# Minibinder variants against a Parcubacteria DUF4258 protein

The binder covers a patch of β-strands, along with an adjoining helix and nearby loops, on a DUF4258 domain-containing protein from the Parcubacteria group. This surface mixes nonpolar valine, proline and tryptophan side chains with charged glutamates and arginines. The structures and binding outcomes described here are all predictions, with no experimental measurements behind them.

Target sequence: MPKVNLVSKKFYWTKHAKEKIRYYGLSENRVKRVFRHPQRVEEGVAENTWAAMQSAGSKGHPYEIWIMYQVKKEVVKIISAWRYPGKTKPGDRVPVPDEILAELGIGRQ

Starting binder, 90 residues: LPVLIAFSRGVVERMVENFAAYARDPGGYTEAEKKRQTRVLIRFIGRRAGVTLDPDSAEDRRRFIALYRANFPADSRSAREFLAAVEALQ

Folding the sequences together gives this model.
């Protein structure tokens, strides 16, 4: 399969991720787009865990779409997704909502 | 891992361009933030290319530079600045 973009990696959607996708008015396709074309990535606390972001919104009302995911073999496990109301700088910490931190049992890096 | 690298080429080019643009910005990275982000990019790009690289290893930094030059456009200003940041890690 030379030169063919193999985008058939399996996505696994946790119950938490499905709930957050619905809560934030996102879609599975929007989340996959962030995974495939991130503007920024950050490492998560757990091994092979990543956060990825795309900018969205307008100049006057910017926001960011963030996802948290883990890659194991040929599976991309989507752990969470959210909208952040604003613009982070590339040096900033990932703006994980406090509710998501608590629900996932993640401490701050 | 040609399929994984082909999947990630546009992503890698975009991320390197964004890194370099922010590094040029007077209000951009501190030196510590720049080094941290350089390490993140080495690990991310390595993982998408199917390898695990330790940015704190001089050998792995050399392996990364070779991998980058073999798979991605390395002649742009942004690419040169990024690879210089990789070389400058200690």
């Amino acid at each position: 399969m030379p030169k063919v973009n193999l985008v058939s990696k399996k996505f696994y959607w946790t119950k938490h991720a499905k709930e957050k996708i619905r809560y934030y008015g996102l879609s599975e396709n929007r989340v996959k787009r962030v995974f495939r074309h991130p503007q920024r990535v950050e490492e998560g606390v757990a091994e092979n865990t990543w956060a990825a972001m795309q900018s969205a919104g307008s100049k006057g009302h910017p926001y960011e779409i963030w996802i948290m995911y883990q890659v194991k073999k040929e599976v991309v496990k989507i752990i969470s997704a959210w909208r952040y109301p604003g613009k982070t700088k590339p040096g900033d910490r990932v703006p994980v909502p406090d509710e998501i931190l608590a629900e996932l049992g993640i401490g701050r890096q | 891992l040609p399929v994984l690298i082909a999947f990630s080429r546009g992503v890698v080019e975009r991320m390197v361009e964004n890194f370099a643009a922010y590094a040029r910005d007077p209000g951009g990275y501190t030196e510590a933030e720049k080094k941290r982000q350089t390490r993140v990019l080495i690990r991310f790009i390595g993982r998408r290319a199917g390898v695990t690289l330790d940015p704190d290893s001089a050998e792995d930094r050399r392996r990364f530079i070779a991998l980058y030059r073999a798979n991605f456009p390395a002649d742009s200003r942004s690419a040169r600045e990024f690879l210089a940041a990789v070389e400058a890690l200690q």

In the starting design, helix 1 of the binder makes mainly packing contacts, while helix 2 combines packing with salt bridges and hydrogen bonds. Each design is built on, and compared with, the current lead, meaning the best design up to that point. Target residues are marked as such, and all others belong to the binder.

## 1. V11Y/R43W

The predicted grip of the V11Y/R43W variant on the target loosens sharply. In the starting design, V11 in helix 1 rests on target P38, and R43 in helix 2 forms a salt bridge with target E43 while lying against target W50. The variant cannot be placed on the target with confidence. Crowding or the lost charge could be responsible, but the two mutations cannot be judged separately.

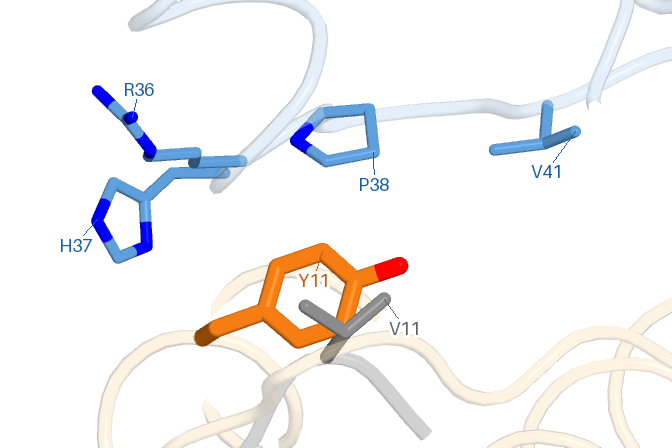
V11Y, with the old side chain in gray, the new one in orange, and target R36, H37, P38 and V41 in blue. Only one of the repeated predictions is pictured each time, with dashes for its possible hydrogen bonds; the text goes by what most predictions agree on, which may be fewer bonds.

## 2. R47Q

Under R47Q, the interface is predicted to become much stronger. R47 in helix 2 only grazes target N48 and W50, whereas glutamine settles against target V71. A shorter, neutral side chain probably suits this partly nonpolar spot better. This design becomes the current lead.

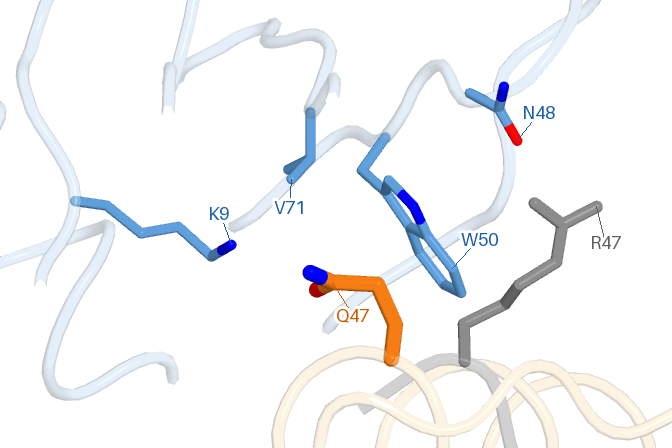
R47Q with target K9, N48, W50 and V71.

## 3. I5D

Mutant I5D shows diminished binding in the prediction. This loop position trades a faint contact with target V4 for one with target N5, and the binder shifts. N18 and Q47 gain hydrogen bonds to the target, but V40 leaves target V41, Q47 leaves target V71, and R48 loses its bond to the backbone of target F35. The cost may lie in this wider rearrangement.

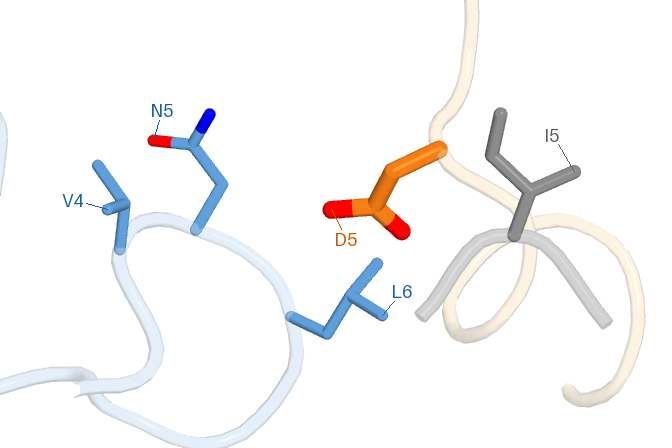
I5D with target V4, N5 and L6.

## 4. R48L

The modelled grip of the R48L variant loosens greatly. R48 in helix 2 lies against target F35 and hydrogen-bonds to both that residue's backbone and target Y69. Leucine can make neither bond and merely brushes target K9 and V71. The binder shifts, gaining helix 1 contacts with target F35 and H37 but losing contacts made by Q37, V40 and Q47. Arginine appears to hold helix 2 in place in this lead.

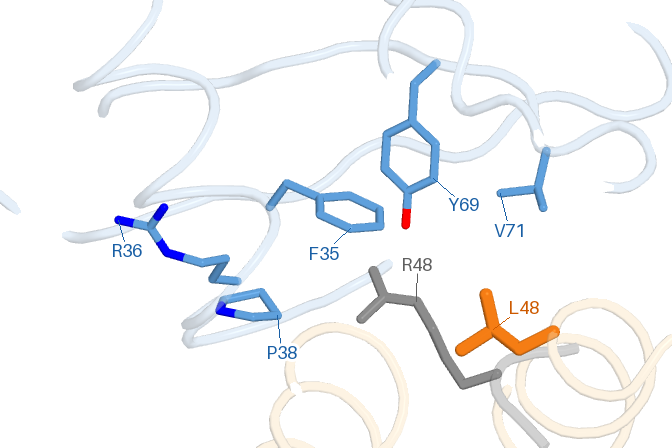
R48L with target F35, R36, P38, Y69 and V71.

## 5. Y22R

Under Y22R, the interface is expected to become much weaker. The ring of Y22 in helix 1 sits on target P90, a common favorable pairing. Arginine instead hydrogen-bonds to that proline's backbone, while Y29 loses its own packing there and Q37 loses its bond to target E42. The new bond seems a poor substitute for aromatic cover over the proline.

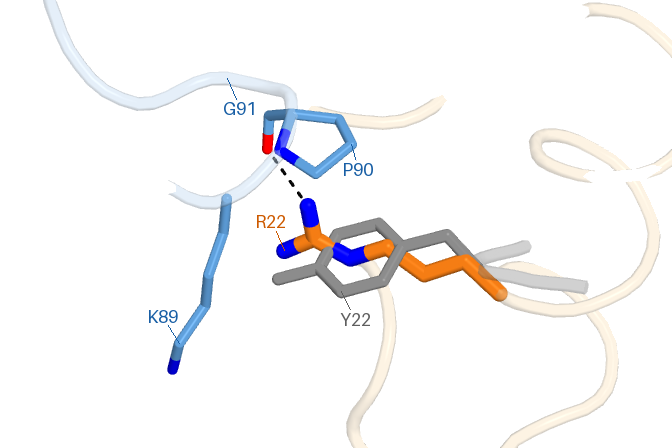
Y22R with target K89, P90 and G91.

## 6. Q37N

Mutant Q37N has greatly diminished predicted binding. Q37 in helix 2 hydrogen-bonds to target E42, whereas asparagine finds no lasting contact. The amide is the same but the side chain is one carbon shorter, so reach is the likely problem.

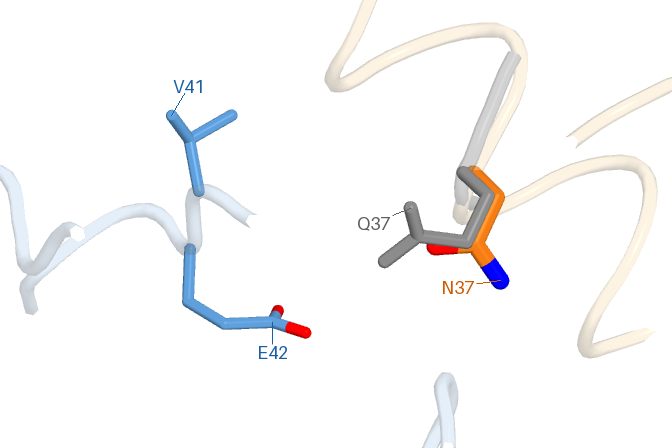
Q37N with target V41 and E42.

## 7. Q37R/R48L

The computed grip of the Q37R/R48L variant loosens sharply. These helix 2 mutations remove side chains that hydrogen-bond to target E42, F35 and Y69, and no reliable bound arrangement emerges. R48L is already very costly alone, so the result says little about arginine at position 37.

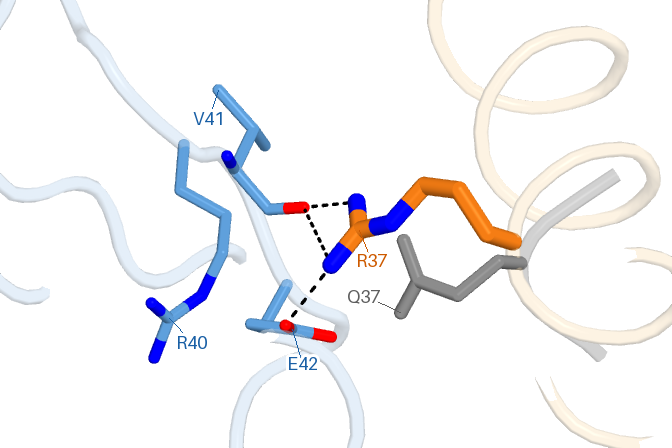
Q37R with target R40, V41 and E42.

## 8. L4I/L67F

Under L4I/L67F, the predicted interface becomes neither clearly stronger nor weaker. Loop residue L4 lies against target L6, and L67 in helix 3 against target V4. Afterwards, I4 only skims target V7, S8, K9 and R36, and F67 has no stable partner. The original contacts may contribute little, although the mutations could offset each other. Neither is kept.

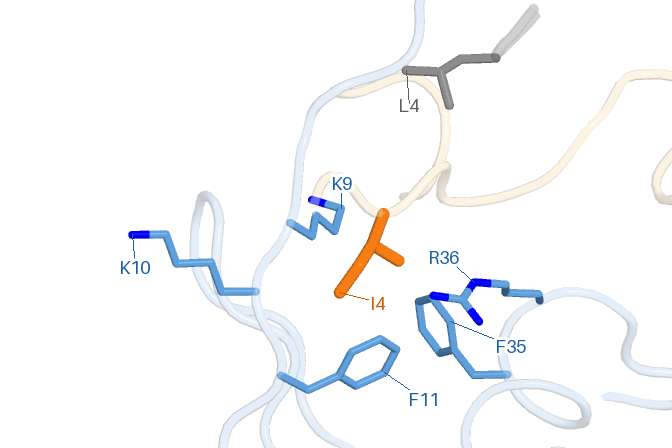
L4I, with the old binder overlaid on the new pose, beside target K9, K10, F11, F35 and R36.

## 9. N71F

Mutant N71F shows diminished computed binding. N71 in helix 3 lightly touches target P2 and V4, and phenylalanine makes no persistent contact. The ring thus adds no packing, but such small contact changes do not explain the decline.

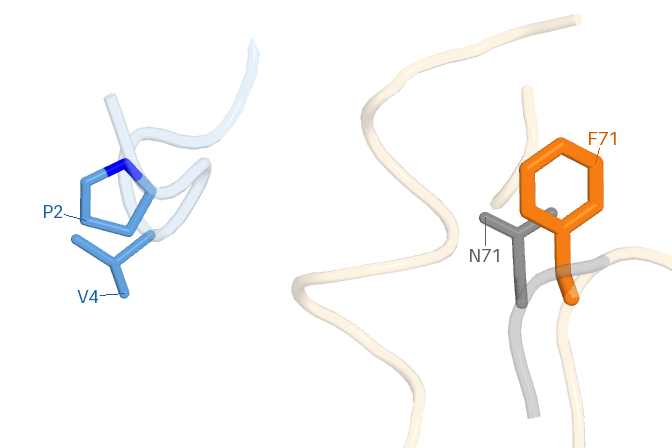
N71F with target P2 and V4.

## 10. I5V

The predicted grip of the I5V variant stays about the same. Valine nestles against target V4, which isoleucine only grazes. This loop contact apparently adds little, and the current lead still carries R47Q alone.

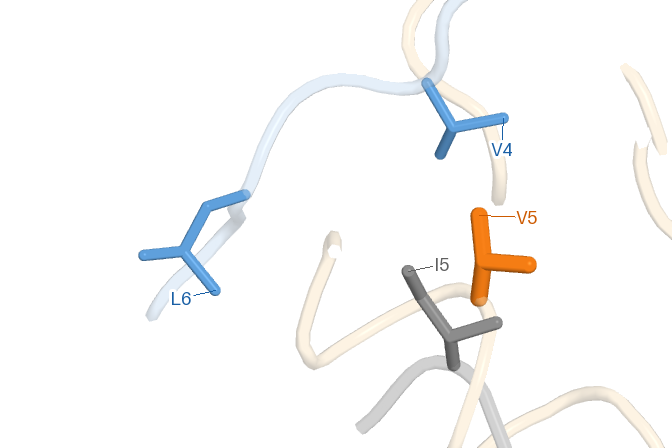
I5V with target V4 and L6.

## 11. I5D/F7E

Under I5D/F7E, the interface is predicted to become stronger. F7 in helix 1 has no stable contact in the current lead, whereas E7 lies against target R36 and H37 and hydrogen-bonds to the histidine. D5 has no lasting partner, the binder shifts, and R48 loses its bond to target Y69.

Because I5D alone is unfavorable on the same lead, the gain points to F7E, plausibly because an acidic side chain complements this basic, polar patch. Both mutations pass into the new lead.

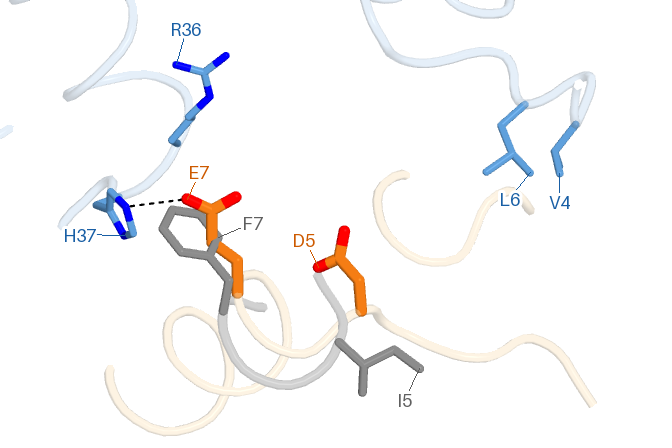
I5D/F7E with target V4, L6, R36 and H37.

## 12. R43K

Mutant R43K has diminished modelled binding. Lysine keeps the salt bridge from helix 2 to target E43 and the packing against target W50, though E33 loses touch with target G91. The local contacts do not explain the difference. Arginine's broad, flat charged group may simply fit these partners better.

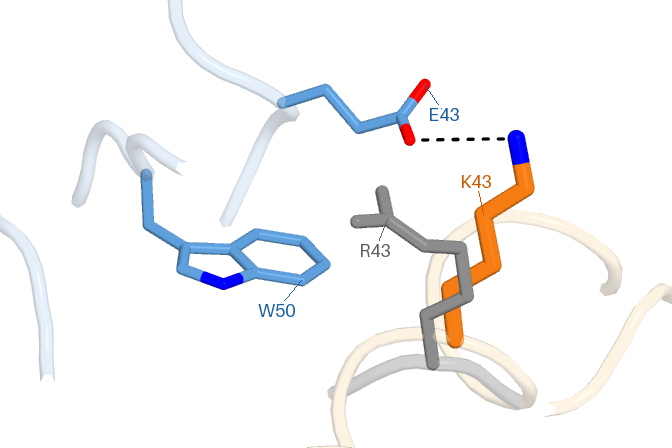
R43K with target E43 and W50.

## 13. E33R

The computed grip of the E33R variant neither tightens nor loosens appreciably. Both side chains reach from helix 2 to rest on target G91, suggesting that the sign of the charge matters little here. The current lead keeps E33.

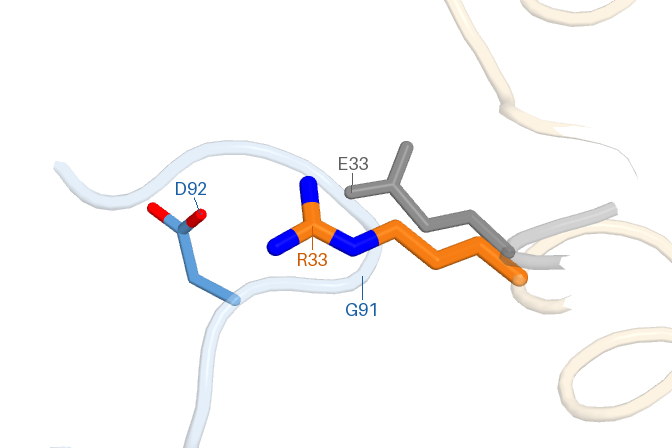
E33R with target G91 and D92.

## 14. R14M

Under R14M, the interface is expected to become weaker. R14 in helix 1 only brushes target H37. Methionine packs against target Q39, but R48 loses its packing with target F35. That loss may outweigh the new contact, or this lightly engaged position may prefer a polar residue.

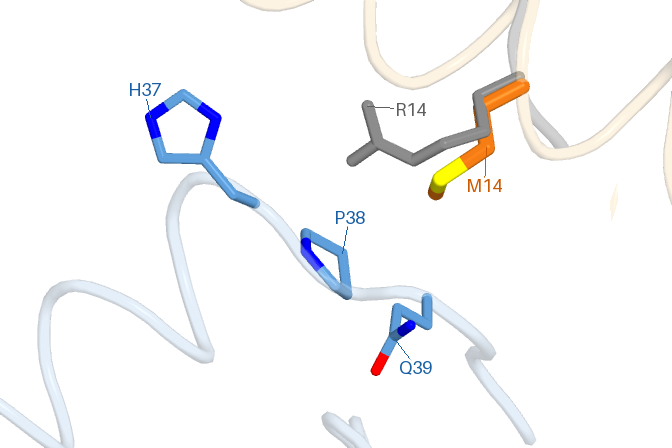
R14M with target H37, P38 and Q39.

## 15. M15L

Mutant M15L shows enhanced predicted binding. Like methionine, leucine at this helix 1 position sits on target P38, R40 and V41. Elsewhere, E7 gains a salt bridge with target R36, N18 a hydrogen bond to the backbone of target Q39, and Q47 one to target W50. In exchange, Q47 leaves target V71 and R48 leaves target F35.

The more compact, less flexible leucine may seat the helices in a way that favors these polar contacts. This design becomes the current lead.

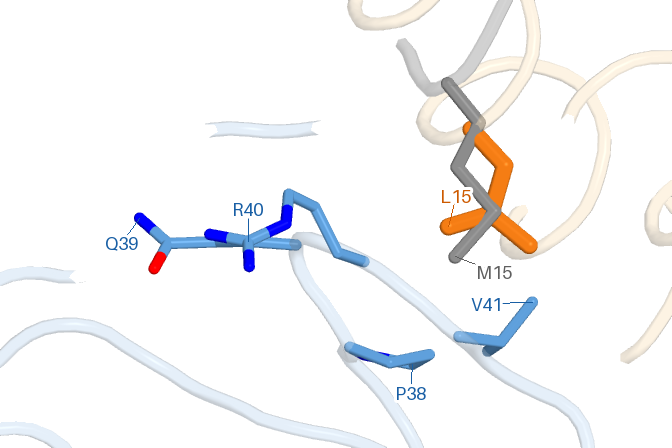
M15L with target P38, Q39, R40 and V41.

## 16. L15E/Q47Y

The modelled grip of the L15E/Q47Y variant loosens greatly. E15 retains leucine's packing partners and adds a hydrogen bond to the backbone of target V41. Y47 lies against target N48 and W50, replacing the bond to the tryptophan with bonds to the backbone of target N48 and V71. E7 and V11 gain contacts, but Q37 and V40 both lose target E42.

Partly burying a charge or disturbing helix 2 could outweigh the added bonds, though neither mutation can be singled out.

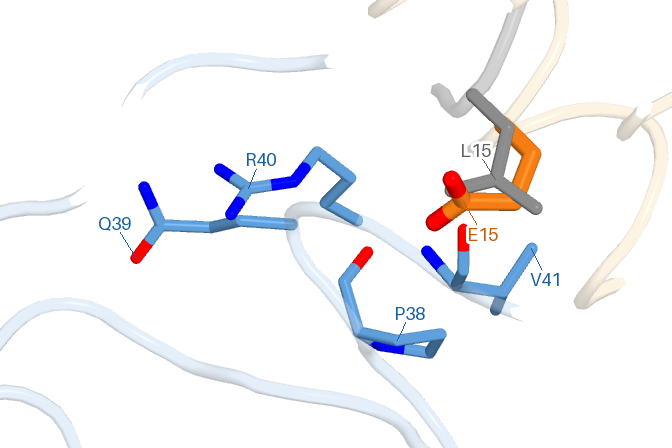
L15E with target P38, Q39, R40 and V41.

## 17. F44M

Under F44M, the computed interface becomes weaker. F44 in helix 2 spans target V41 and W50, while methionine reaches only the tryptophan. V40 also loses target V41, and Q37 moves its hydrogen bond from target E42 to the backbone of target V41. Added packing by V11 and R48 apparently fails to make up for the ring's coverage of this nonpolar patch.

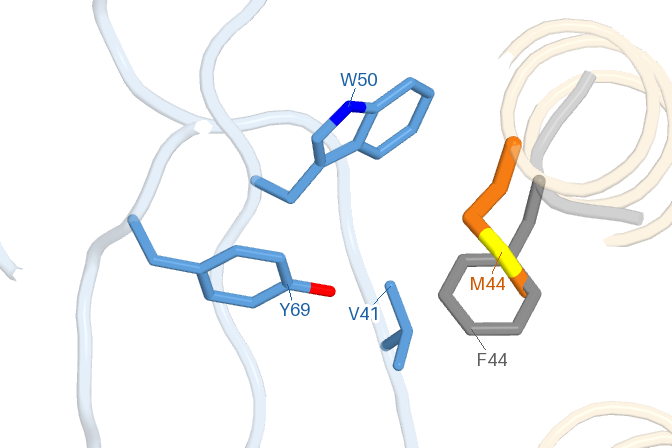
F44M with target V41, W50 and Y69.

## 18. R36E

Mutant R36E has sharply diminished predicted binding. The binder's R36, in helix 2, forms a salt bridge with target E42 and a hydrogen bond to the backbone of target G91. Glutamate loses both and brings a negative charge close to target E43. Repulsion probably adds to the damage, and V40 also loses its packing against target V41 and E42.

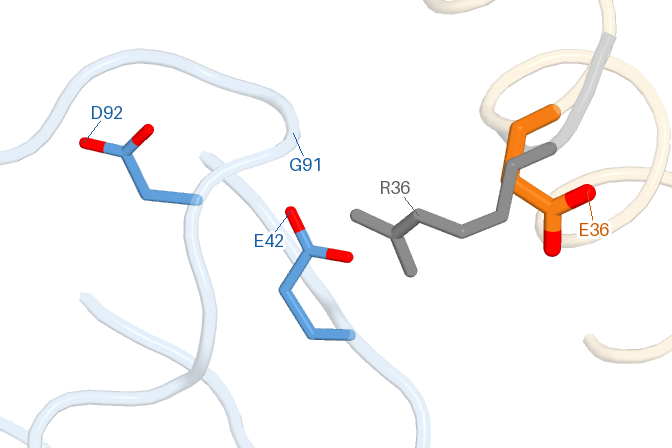
R36E with target E42, G91 and D92.

## 19. L15F

The predicted grip of the L15F variant loosens. Phenylalanine keeps leucine's partners and also touches target Q39. However, N18 and Q47 lose their hydrogen bonds and V40 leaves target E42, while Q47 regains target V71 and R48 its bond to target F35. This partly reverses the changes seen with M15L, suggesting that the larger ring prevents the seating that leucine allows. The current lead keeps L15.

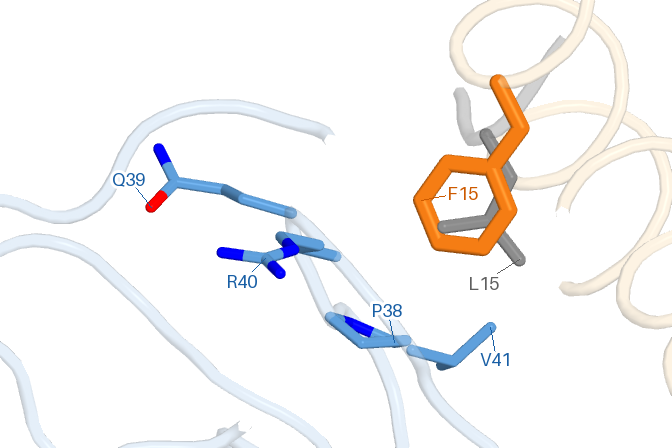
L15F with target P38, Q39, R40 and V41.

## What the target wants from a binder

The best design overall is design 15, which carries I5D/F7E/M15L/R47Q. It is predicted to bind far better than the starting design, and its interface is modelled with confidence.

Final sequence: LPVLDAESRGVVERLVENFAAYARDPGGYTEAEKKRQTRVLIRFIGQRAGVTLDPDSAEDRRRFIALYRANFPADSRSAREFLAAVEALQ

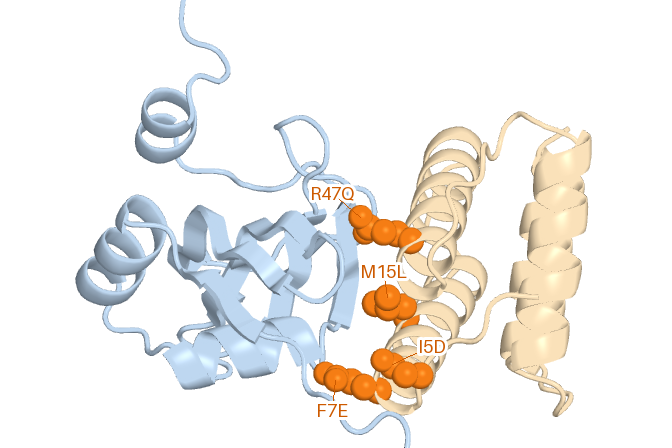
The whole final complex, with the target in pale blue, the binder in pale orange, and side chains that differ from the start as orange spheres.

The predictions favor a closely fitted nonpolar center over target P38, V41 and W50, supplied by V11, L15, V40 and F44. Leucine does better than methionine or phenylalanine at position 15, and phenylalanine better than methionine at 44. Beside this center, the aromatic rings of Y22 and Y29 cover target P90.

Around that packing, the predictions favor complementary polar groups with enough reach. Target E42 and E43 call for arginines at binder positions 36 and 43 and glutamine at 37. Target R36 and H37 suit glutamate at 7, and position 47, beside target W50, prefers glutamine to arginine. N18 adds a bond to the target backbone but is never varied. R14 and R48 are worth retaining, since replacing them weakens predicted binding in earlier leads, although neither is a main contact in the final model. D5 is carried along with no evidence of a benefit of its own.

The changes to avoid are a negative charge facing the target's glutamates, a shorter side chain at 37, and loss of the rings at 22 and 44. Position 33 tolerates a charge reversal. An added hydrogen bond or packing contact is not enough by itself, as several variants gain one while losing others and are predicted to bind more weakly.